Side-chain edits in a minibinder designed against FlhD

An arginine in a loop near the end of the target chain marks one edge of this binding site, which otherwise lies largely on helices. The target is the flagellar transcriptional regulator FlhD from Methylocaldum, and the binder is a 70-residue design that meets it with two helices.

Target sequence: METDNTDIYEMNLGYLIKAREMVMSGRPHQAMVKLGLTPDAVRLLPAIPIRRLQTIAQRDMLCFAPRFAPGCWREILMGGSKLSDEDSARRLILLVGGGSNGVPARQ

Starting binder sequence: SLYMDDEIARVFRIINIAERLLETNIKIAKEEIAGGQGEKRKDLRAYQSALKGVREVKRSFLEIVRRKQQ

Computed backbone of the complex, before any changes:
């Protein structure tokens, strides 16, 4: 079980470092679309030293979540479906709208 | 300036779909408000704010793509 915490740390750190590198290499829009970063995260990450990211990564839970809706796991894993561009667009809307509290869902 | 790789094209497509979805929702919300559903004004404001955010992402993305093609 100690290995699980190390694996969580490594996944968290890998995500944060990749996100920071993507933003700093001039791809902030890709970081939002592909990694789920908010505009605030994109703005702040370049100023964060790596040692600080290591501290943030030391959690017992992932600092990110899968994009699959809870009901989509079987379809994704068993049917080979990709996350659609429309699903990705709806998630982008949520991210730029401040975490979905203010952006109503529609069909 | 002659090509757009598949990943850049997909990101651009996702941004455009998001923009189109919000424009549609804004149109619908305006019609609902005009039809007497005044409670939809909060929804309209949220859609409009999100559309501004998506357009900022789109502008930044296009500028970055243009710089990489120079």
């Amino acid at each position: 079980m100690e290995t699980d915490n190390t694996d969580i740390y490594e996944m968290n750190l890998g995500y944060l470092i990749k996100a920071r590198e993507m933003v700093m290499s001039g791809r902030p829009h890709q970081a939002m679309v592909k990694l789920g970063l908010t505009p605030d995260a994109v703005r702040l990450l370049p100023a964060i030293p790596i040692r600080r990211l290591q501290t943030i990564a030391q959690r017992d839970m992932l600092c990110f979540a899968p994009r699959f809706a809870p009901g989509c796991w079987r379809e994704i894993l068993m049917g080979g479906s990709k996350l659609s561009d429309e699903d990705s667009a709806r998630r982008l809307i949520l991210l730029v709208g401040g975490g979905s509290n203010g952006v109503p869902a529609r069909q | 300036s002659l090509y757009m790789d598949d990943e850049i094209a997909r990101v651009f497509r996702i941004i455009n779909i998001a923009e189109r979805l919000l424009e549609t929702n804004i149109k619908i919300a305006k019609e609902e408000i005009a039809g007497g559903q005044g409670e939809k004004r909060k929804d309209l404001r949220a859609y409009q704010s999100a559309l501004k955010g998506v357009r900022e992402v789109k502008r930044s993305f296009l500028e970055i793509v243009r710089r990489k093609q120079q």

All structures and changes in binding described here come from computational prediction, not from measurement. Each mutant is built on the current lead, initially the starting design, and compared with it. Edited residues always belong to the binder.

Leu22, in the first helix, rests against target Ile93. If Leu22 is changed to Trp, binding is predicted to go down. The mutant cannot be placed on the target with confidence, so its contacts are unknown, but the indole ring may be too bulky for this spot.

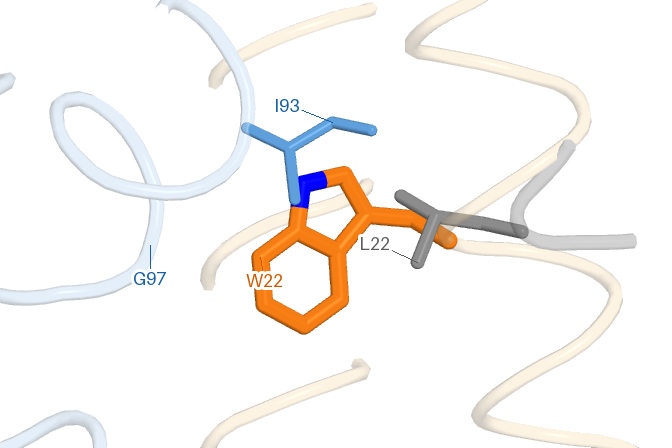
Leu22 to Trp near target Ile93 and Gly97, with the old side chain in gray, the new one in orange and target residues in blue. The close-ups each come from a single predicted structure, whose polar contacts are dashed; the discussion ignores those that don't recur across predictions.

Arg10, also in the first helix, forms a salt bridge with target Asp85. The Arg10 to Gln mutant shows a large gain in predicted affinity and becomes the current lead. Gln10 hydrogen-bonds to target Lys34, while binder Glu7 switches its salt bridge from Lys34 to target Arg27. Binder Val11 and Phe61 make new contacts with target His29, and binder Val57 leaves it. Removing a positive charge near Lys34 may let this end of the binder settle more favorably.

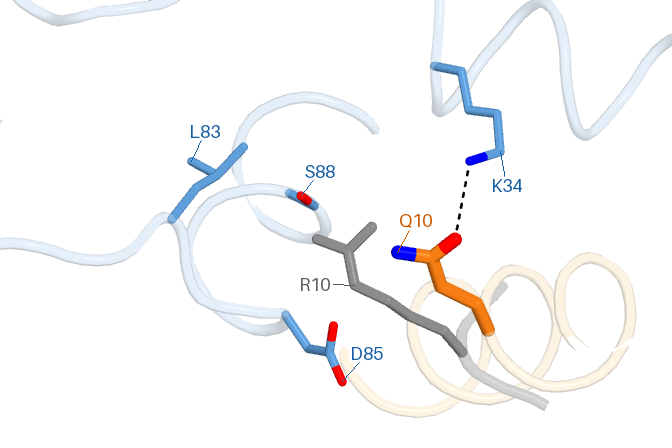
Arg10 to Gln, with target Lys34, Leu83, Asp85 and Ser88.

Gly53, in the second helix, only grazes target Val96. Changing Gly53 to Lys makes no appreciable difference to modelled complex formation. The lysine lies against Val96, and an unfavorable approach between binder Lys40 and target Arg106 disappears, but neither appears to matter much.

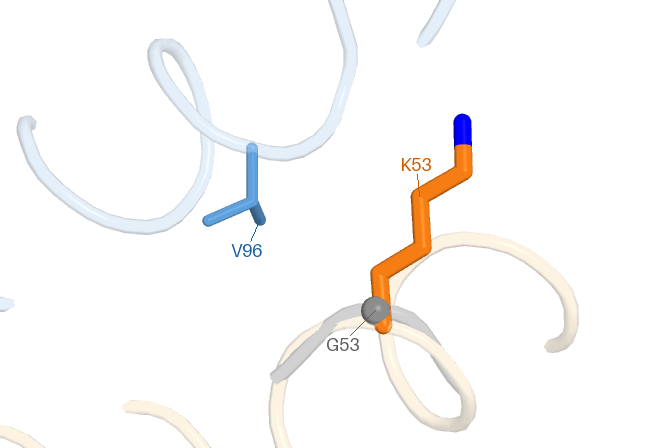
Gly53 to Lys beside target Val96.

The next mutant combines Leu22 to Met, at target Ile93, with Ile64 to Leu, where the second helix meets target Pro28 and His29. With both edits applied, binding is expected to stay about flat. Each new side chain keeps its predecessor's partners, as suits conservative hydrophobic swaps, and binder Lys68 gains a hydrogen bond to the backbone of target Gly26.

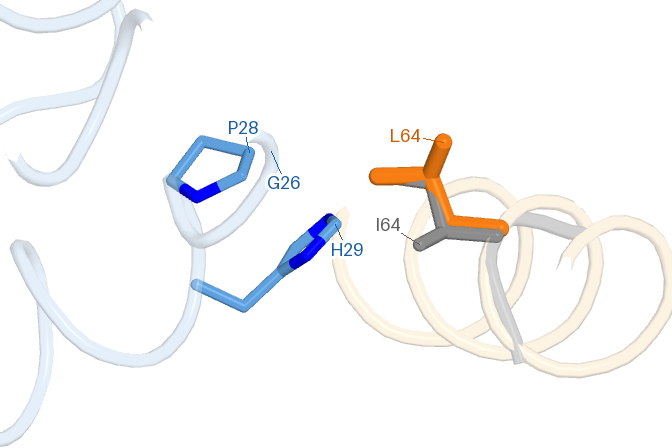
Ile64 to Leu, with target Gly26, Pro28 and His29.

Leu21, in the first helix, also leans on target Ile93. The Leu21 to Ile mutant has essentially unchanged predicted affinity. Ile21 keeps that contact and reaches target Arg90, while binder Tyr47 and Lys68 hydrogen-bond to the backbones of target Pro104 and Gly26, respectively. Either isomer seems to supply enough nonpolar surface.

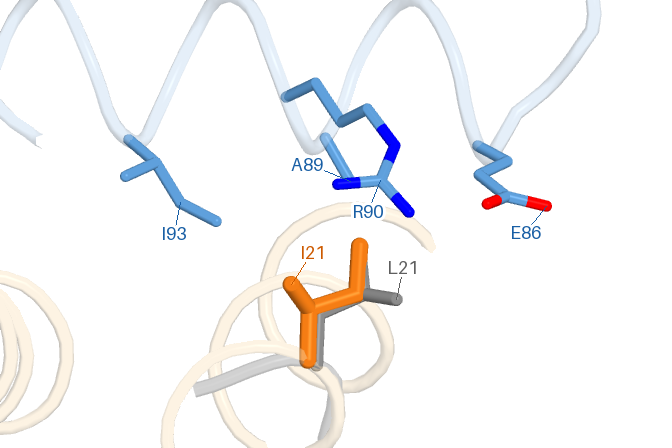
Leu21 to Ile, with target Glu86, Ala89, Arg90 and Ile93.

Ile14, in the first helix, nestles among target Val33, Asp85, Ser88 and Ala89. For Ile14 to Pro, the computed consequence is a large loss of binding, with no reliable arrangement of the complex. Proline lacks the amide hydrogen that a helix needs, so it probably distorts the binder as well as removing central packing.

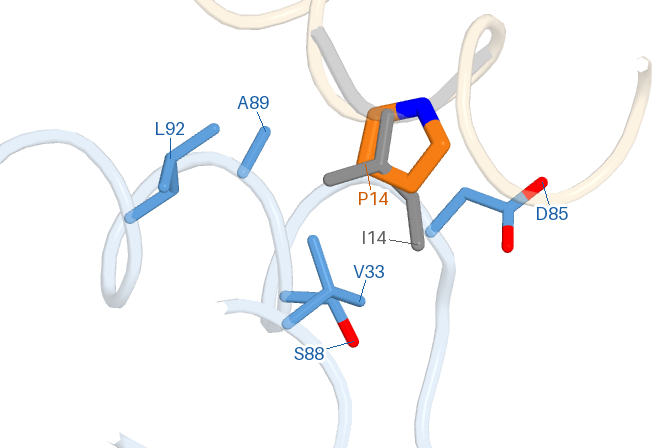
Ile14 to Pro, laid onto the earlier design's pose, with target Val33, Asp85, Ser88, Ala89 and Leu92.

Ile64 sits against target Pro28 and His29. If Ile64 is changed to Thr, predicted binding stays about level. The smaller residue merely brushes target Gly26 and His29, and the bond from binder Lys68 to Gly26 appears again. Hydrophobic bulk seems dispensable here.

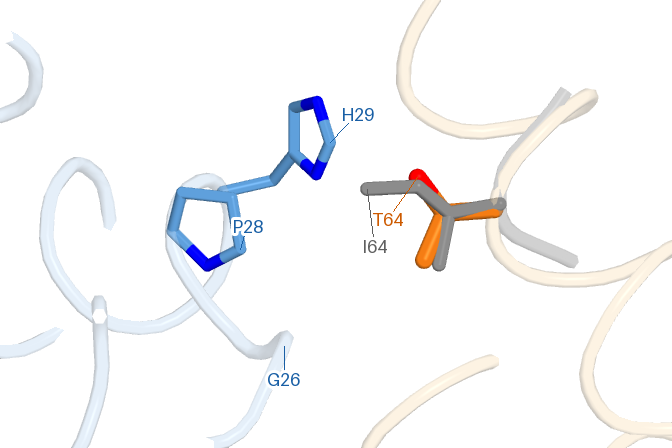
Ile64 to Thr, with target Gly26, Pro28 and His29.

Val11, in the first helix, contacts target His29 and Gln30. The Val11 to Ser mutant suffers a large drop in predicted affinity, and its position on the target becomes uncertain. Serine is smaller and polar, and probably cannot replace the close packing of valine's methyl groups.

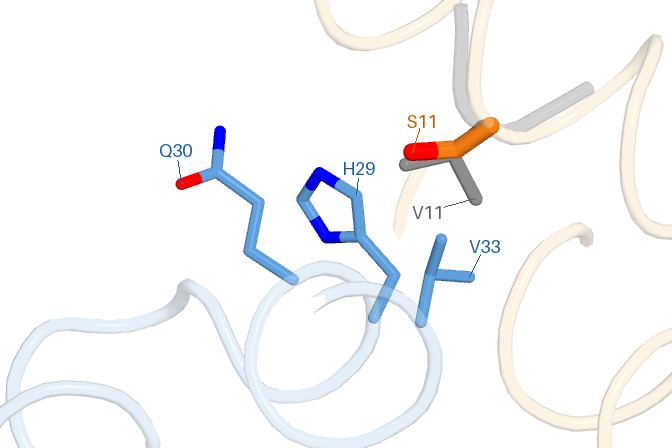
Val11 to Ser, with target His29, Gln30 and Val33.

Asn25, in the first helix, lies against target Arg106, the arginine at the edge of the site. Changing Asn25 to Asp has little effect on modelled complex formation. Asp25 keeps the contact and adds a salt bridge, and binder Lys68 again bonds to target Gly26. An ion pair with a terminal loop may be too exposed to water to contribute much.

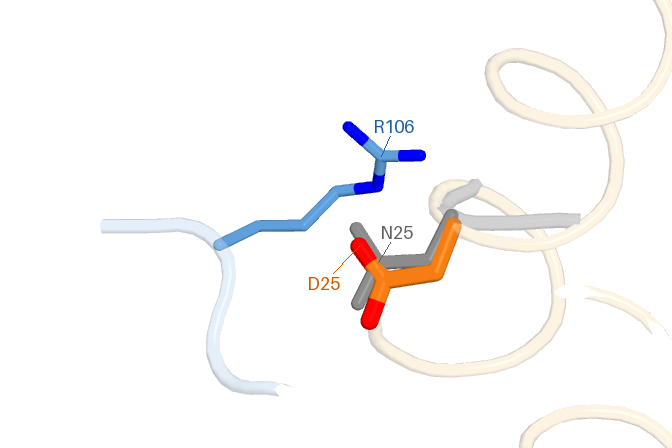
Asn25 to Asp beside target Arg106.

Leu21 covers part of target Ile93. If Leu21 is changed to Asp, binding is expected to fall sharply. No dependable model of the complex emerges. Since isoleucine is tolerated here, the likely cause is the cost of pressing a carboxylate against a nonpolar surface.

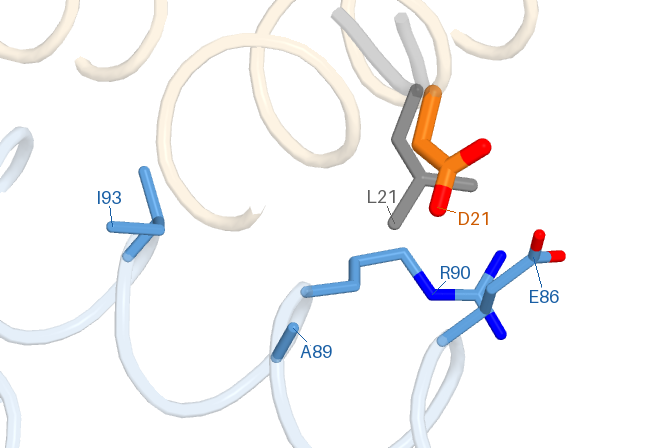
Leu21 to Asp, with target Glu86, Ala89, Arg90 and Ile93.

Ile64 adjoins target Pro28 and His29. The Ile64 to Asn mutant gains predicted affinity and becomes the current lead. Asn64 keeps the His29 contact, binder Lys68 both touches and hydrogen-bonds to target Gly26, and binder Gln10 loses its bond to target Lys34. An amide may suit this edge of the site, but the contacts do not fully explain the gain: the Lys68 bond also occurs with Leu or Thr at position 64, without benefit.

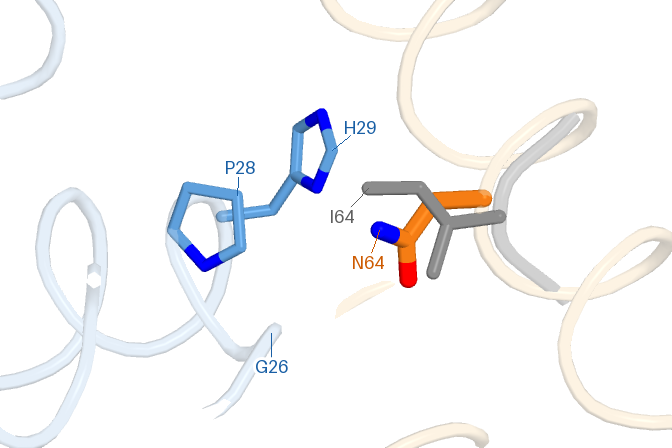
Ile64 to Asn, with target Gly26, Pro28 and His29.

Ile15, in the first helix, scarcely reaches target Leu92. For Ile15 to Trp, the computed consequence is a loss of binding. The ring spreads over target Met32, Val33, Leu92 and Val96, and binder Ile14 picks up Leu92, but binder Val11 loses target His29. Despite its broader contact, tryptophan may wedge the helix out of its preferred position.

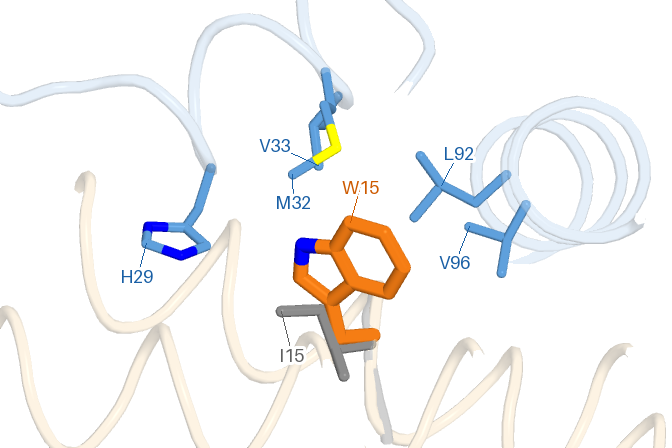
Ile15 to Trp, with target His29, Met32, Val33, Leu92 and Val96.

Gly53 still makes only marginal contact with target Val96. If Gly53 to Lys is applied to the current lead, which now carries Asn64, predicted binding stays about the same. The lysine again rests on Val96, suggesting room for a side chain but little reward for this one.

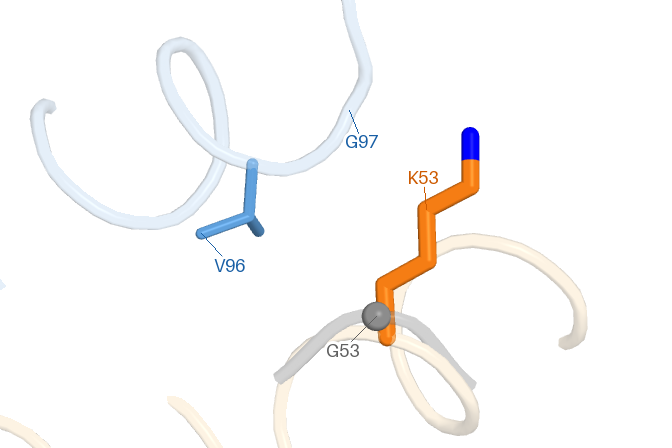
Gly53 to Lys, with target Val96 and Gly97.

Ile28, in the first helix, grazes target Arg106, and Lys68, in the second, touches target Gly26 and bonds to its backbone. The mutant combining Ile28 to Thr with Lys68 to Arg shows no real change in predicted affinity. Thr28 remains peripheral, and Arg68 keeps the hydrogen bond but not the packing. Either basic side chain can apparently serve as the donor.

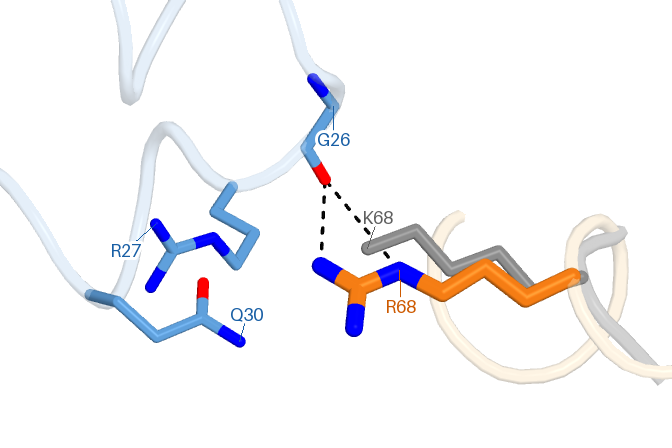
Lys68 to Arg, with target Gly26, Arg27 and Gln30.

Ile14 occupies the patch formed by target Val33, Asp85, Ser88 and Ala89. Changing Ile14 to Val leaves modelled complex formation much as it is. Valine keeps the same partners, so a slightly shorter branched side chain seems sufficient.

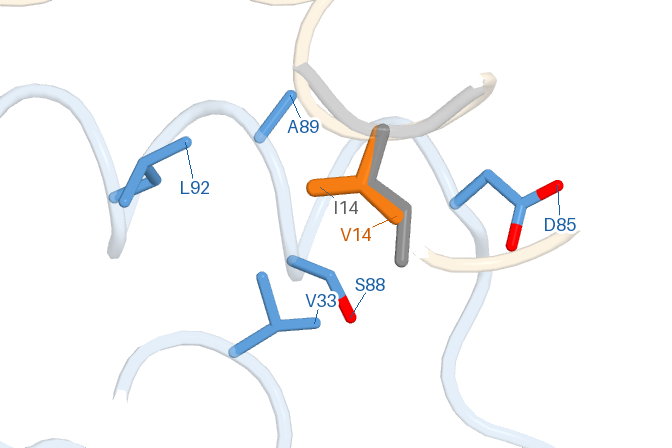
Ile14 to Val, with target Val33, Asp85, Ser88, Ala89 and Leu92.

Ile8 and Ile28, both in the first helix, lightly touch target Gln30 and Arg106, respectively. If Ile8 to Glu and Ile28 to Glu are applied together, binding is predicted to go up, and this mutant becomes the current lead. Glu8 still only skims Gln30, and Glu28 has no steady partner. Binder Asn64 takes over the bond to the target Gly26 backbone as Lys68 withdraws. Negative charge may suit a site flanked by basic residues, but no direct contact shows this, and neither edit can be credited alone.

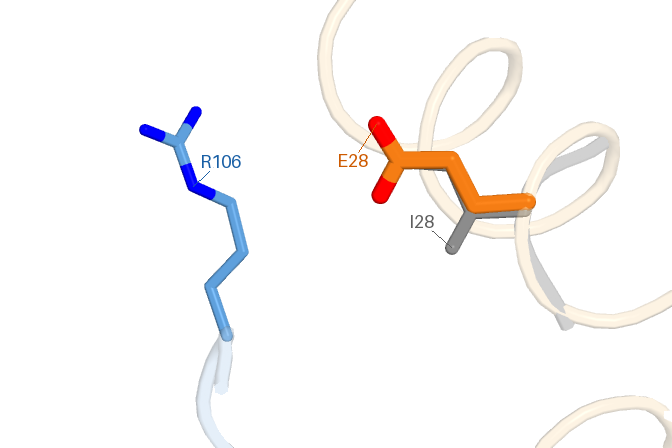
Ile28 to Glu near target Arg106.

In the first helix, Ile17 contacts target Asp85 and Ala89, and Ala18 fits against target Ala89 and Ile93. The mutant combining Ile17 to Ala with Ala18 to Phe shows a large loss in predicted affinity. Ala17 hardly reaches its former partners, and Phe18 lies on target Leu92 and Ile93. Binder Leu22 loses Ile93, while binder Ala50 meets target Val103. Lost packing at position 17, crowding at position 18, or both could be responsible.

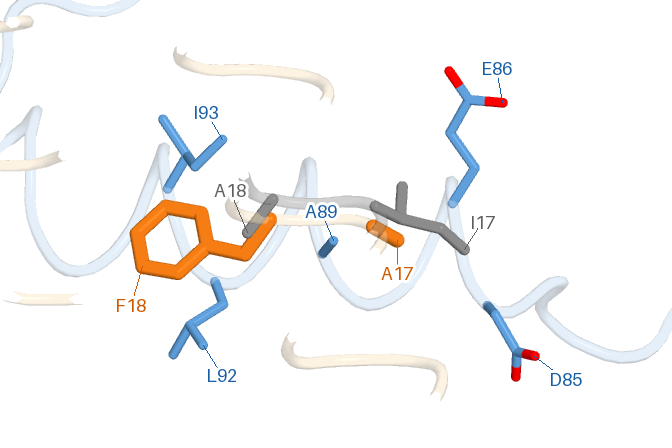
Ile17 to Ala and Ala18 to Phe, with target Asp85, Glu86, Ala89, Leu92 and Ile93.

The best design overall carries Ile8 to Glu, Arg10 to Gln, Ile28 to Glu and Ile64 to Asn. Its interface is modelled with confidence, and its predicted binding is far better than that of the starting design.

Final binder sequence: SLYMDDEEAQVFRIINIAERLLETNIKEAKEEIAGGQGEKRKDLRAYQSALKGVREVKRSFLENVRRKQQ

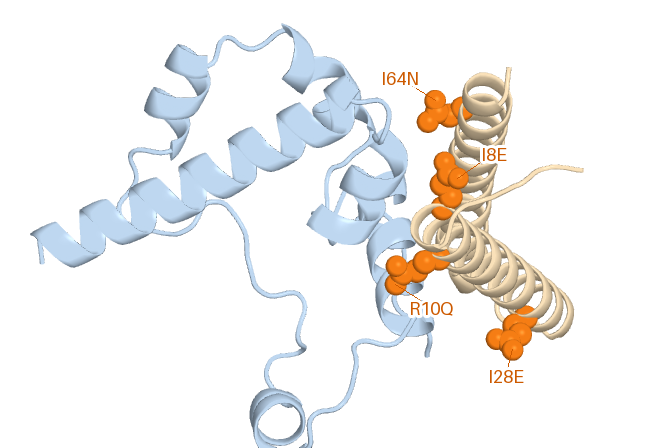
The final complex, with the target in pale blue, the binder in pale orange and side chains that differ from the start as orange spheres.

Against this target, the predictions favor a first helix with a closely fitted nonpolar face. This means Val11 against target His29, Gln30 and Val33; Ile or Val at position 14 against target Val33, Asp85, Ser88 and Ala89; and Leu or Ile at 21, with Leu or Met at 22, against target Ile93. Ile17 and the small Ala18 are best kept together over target Ala89. Around this core, the predictions favor Gln over Arg at 10, Asn at 64 beside target Gly26 and His29, and the pair of glutamates at 8 and 28. The best design also retains salt bridges from binder Glu7 to target Arg27 and from binder Arg13 to target Asp85, although neither position is tested by an edit.

The predictions disfavor proline at 14, serine at 11, aspartate at 21 and tryptophan at 15 or 22. Extra contacts at the margins, such as Lys53 on target Val96 or a salt bridge from Asp25 to target Arg106, bring no clear computed benefit.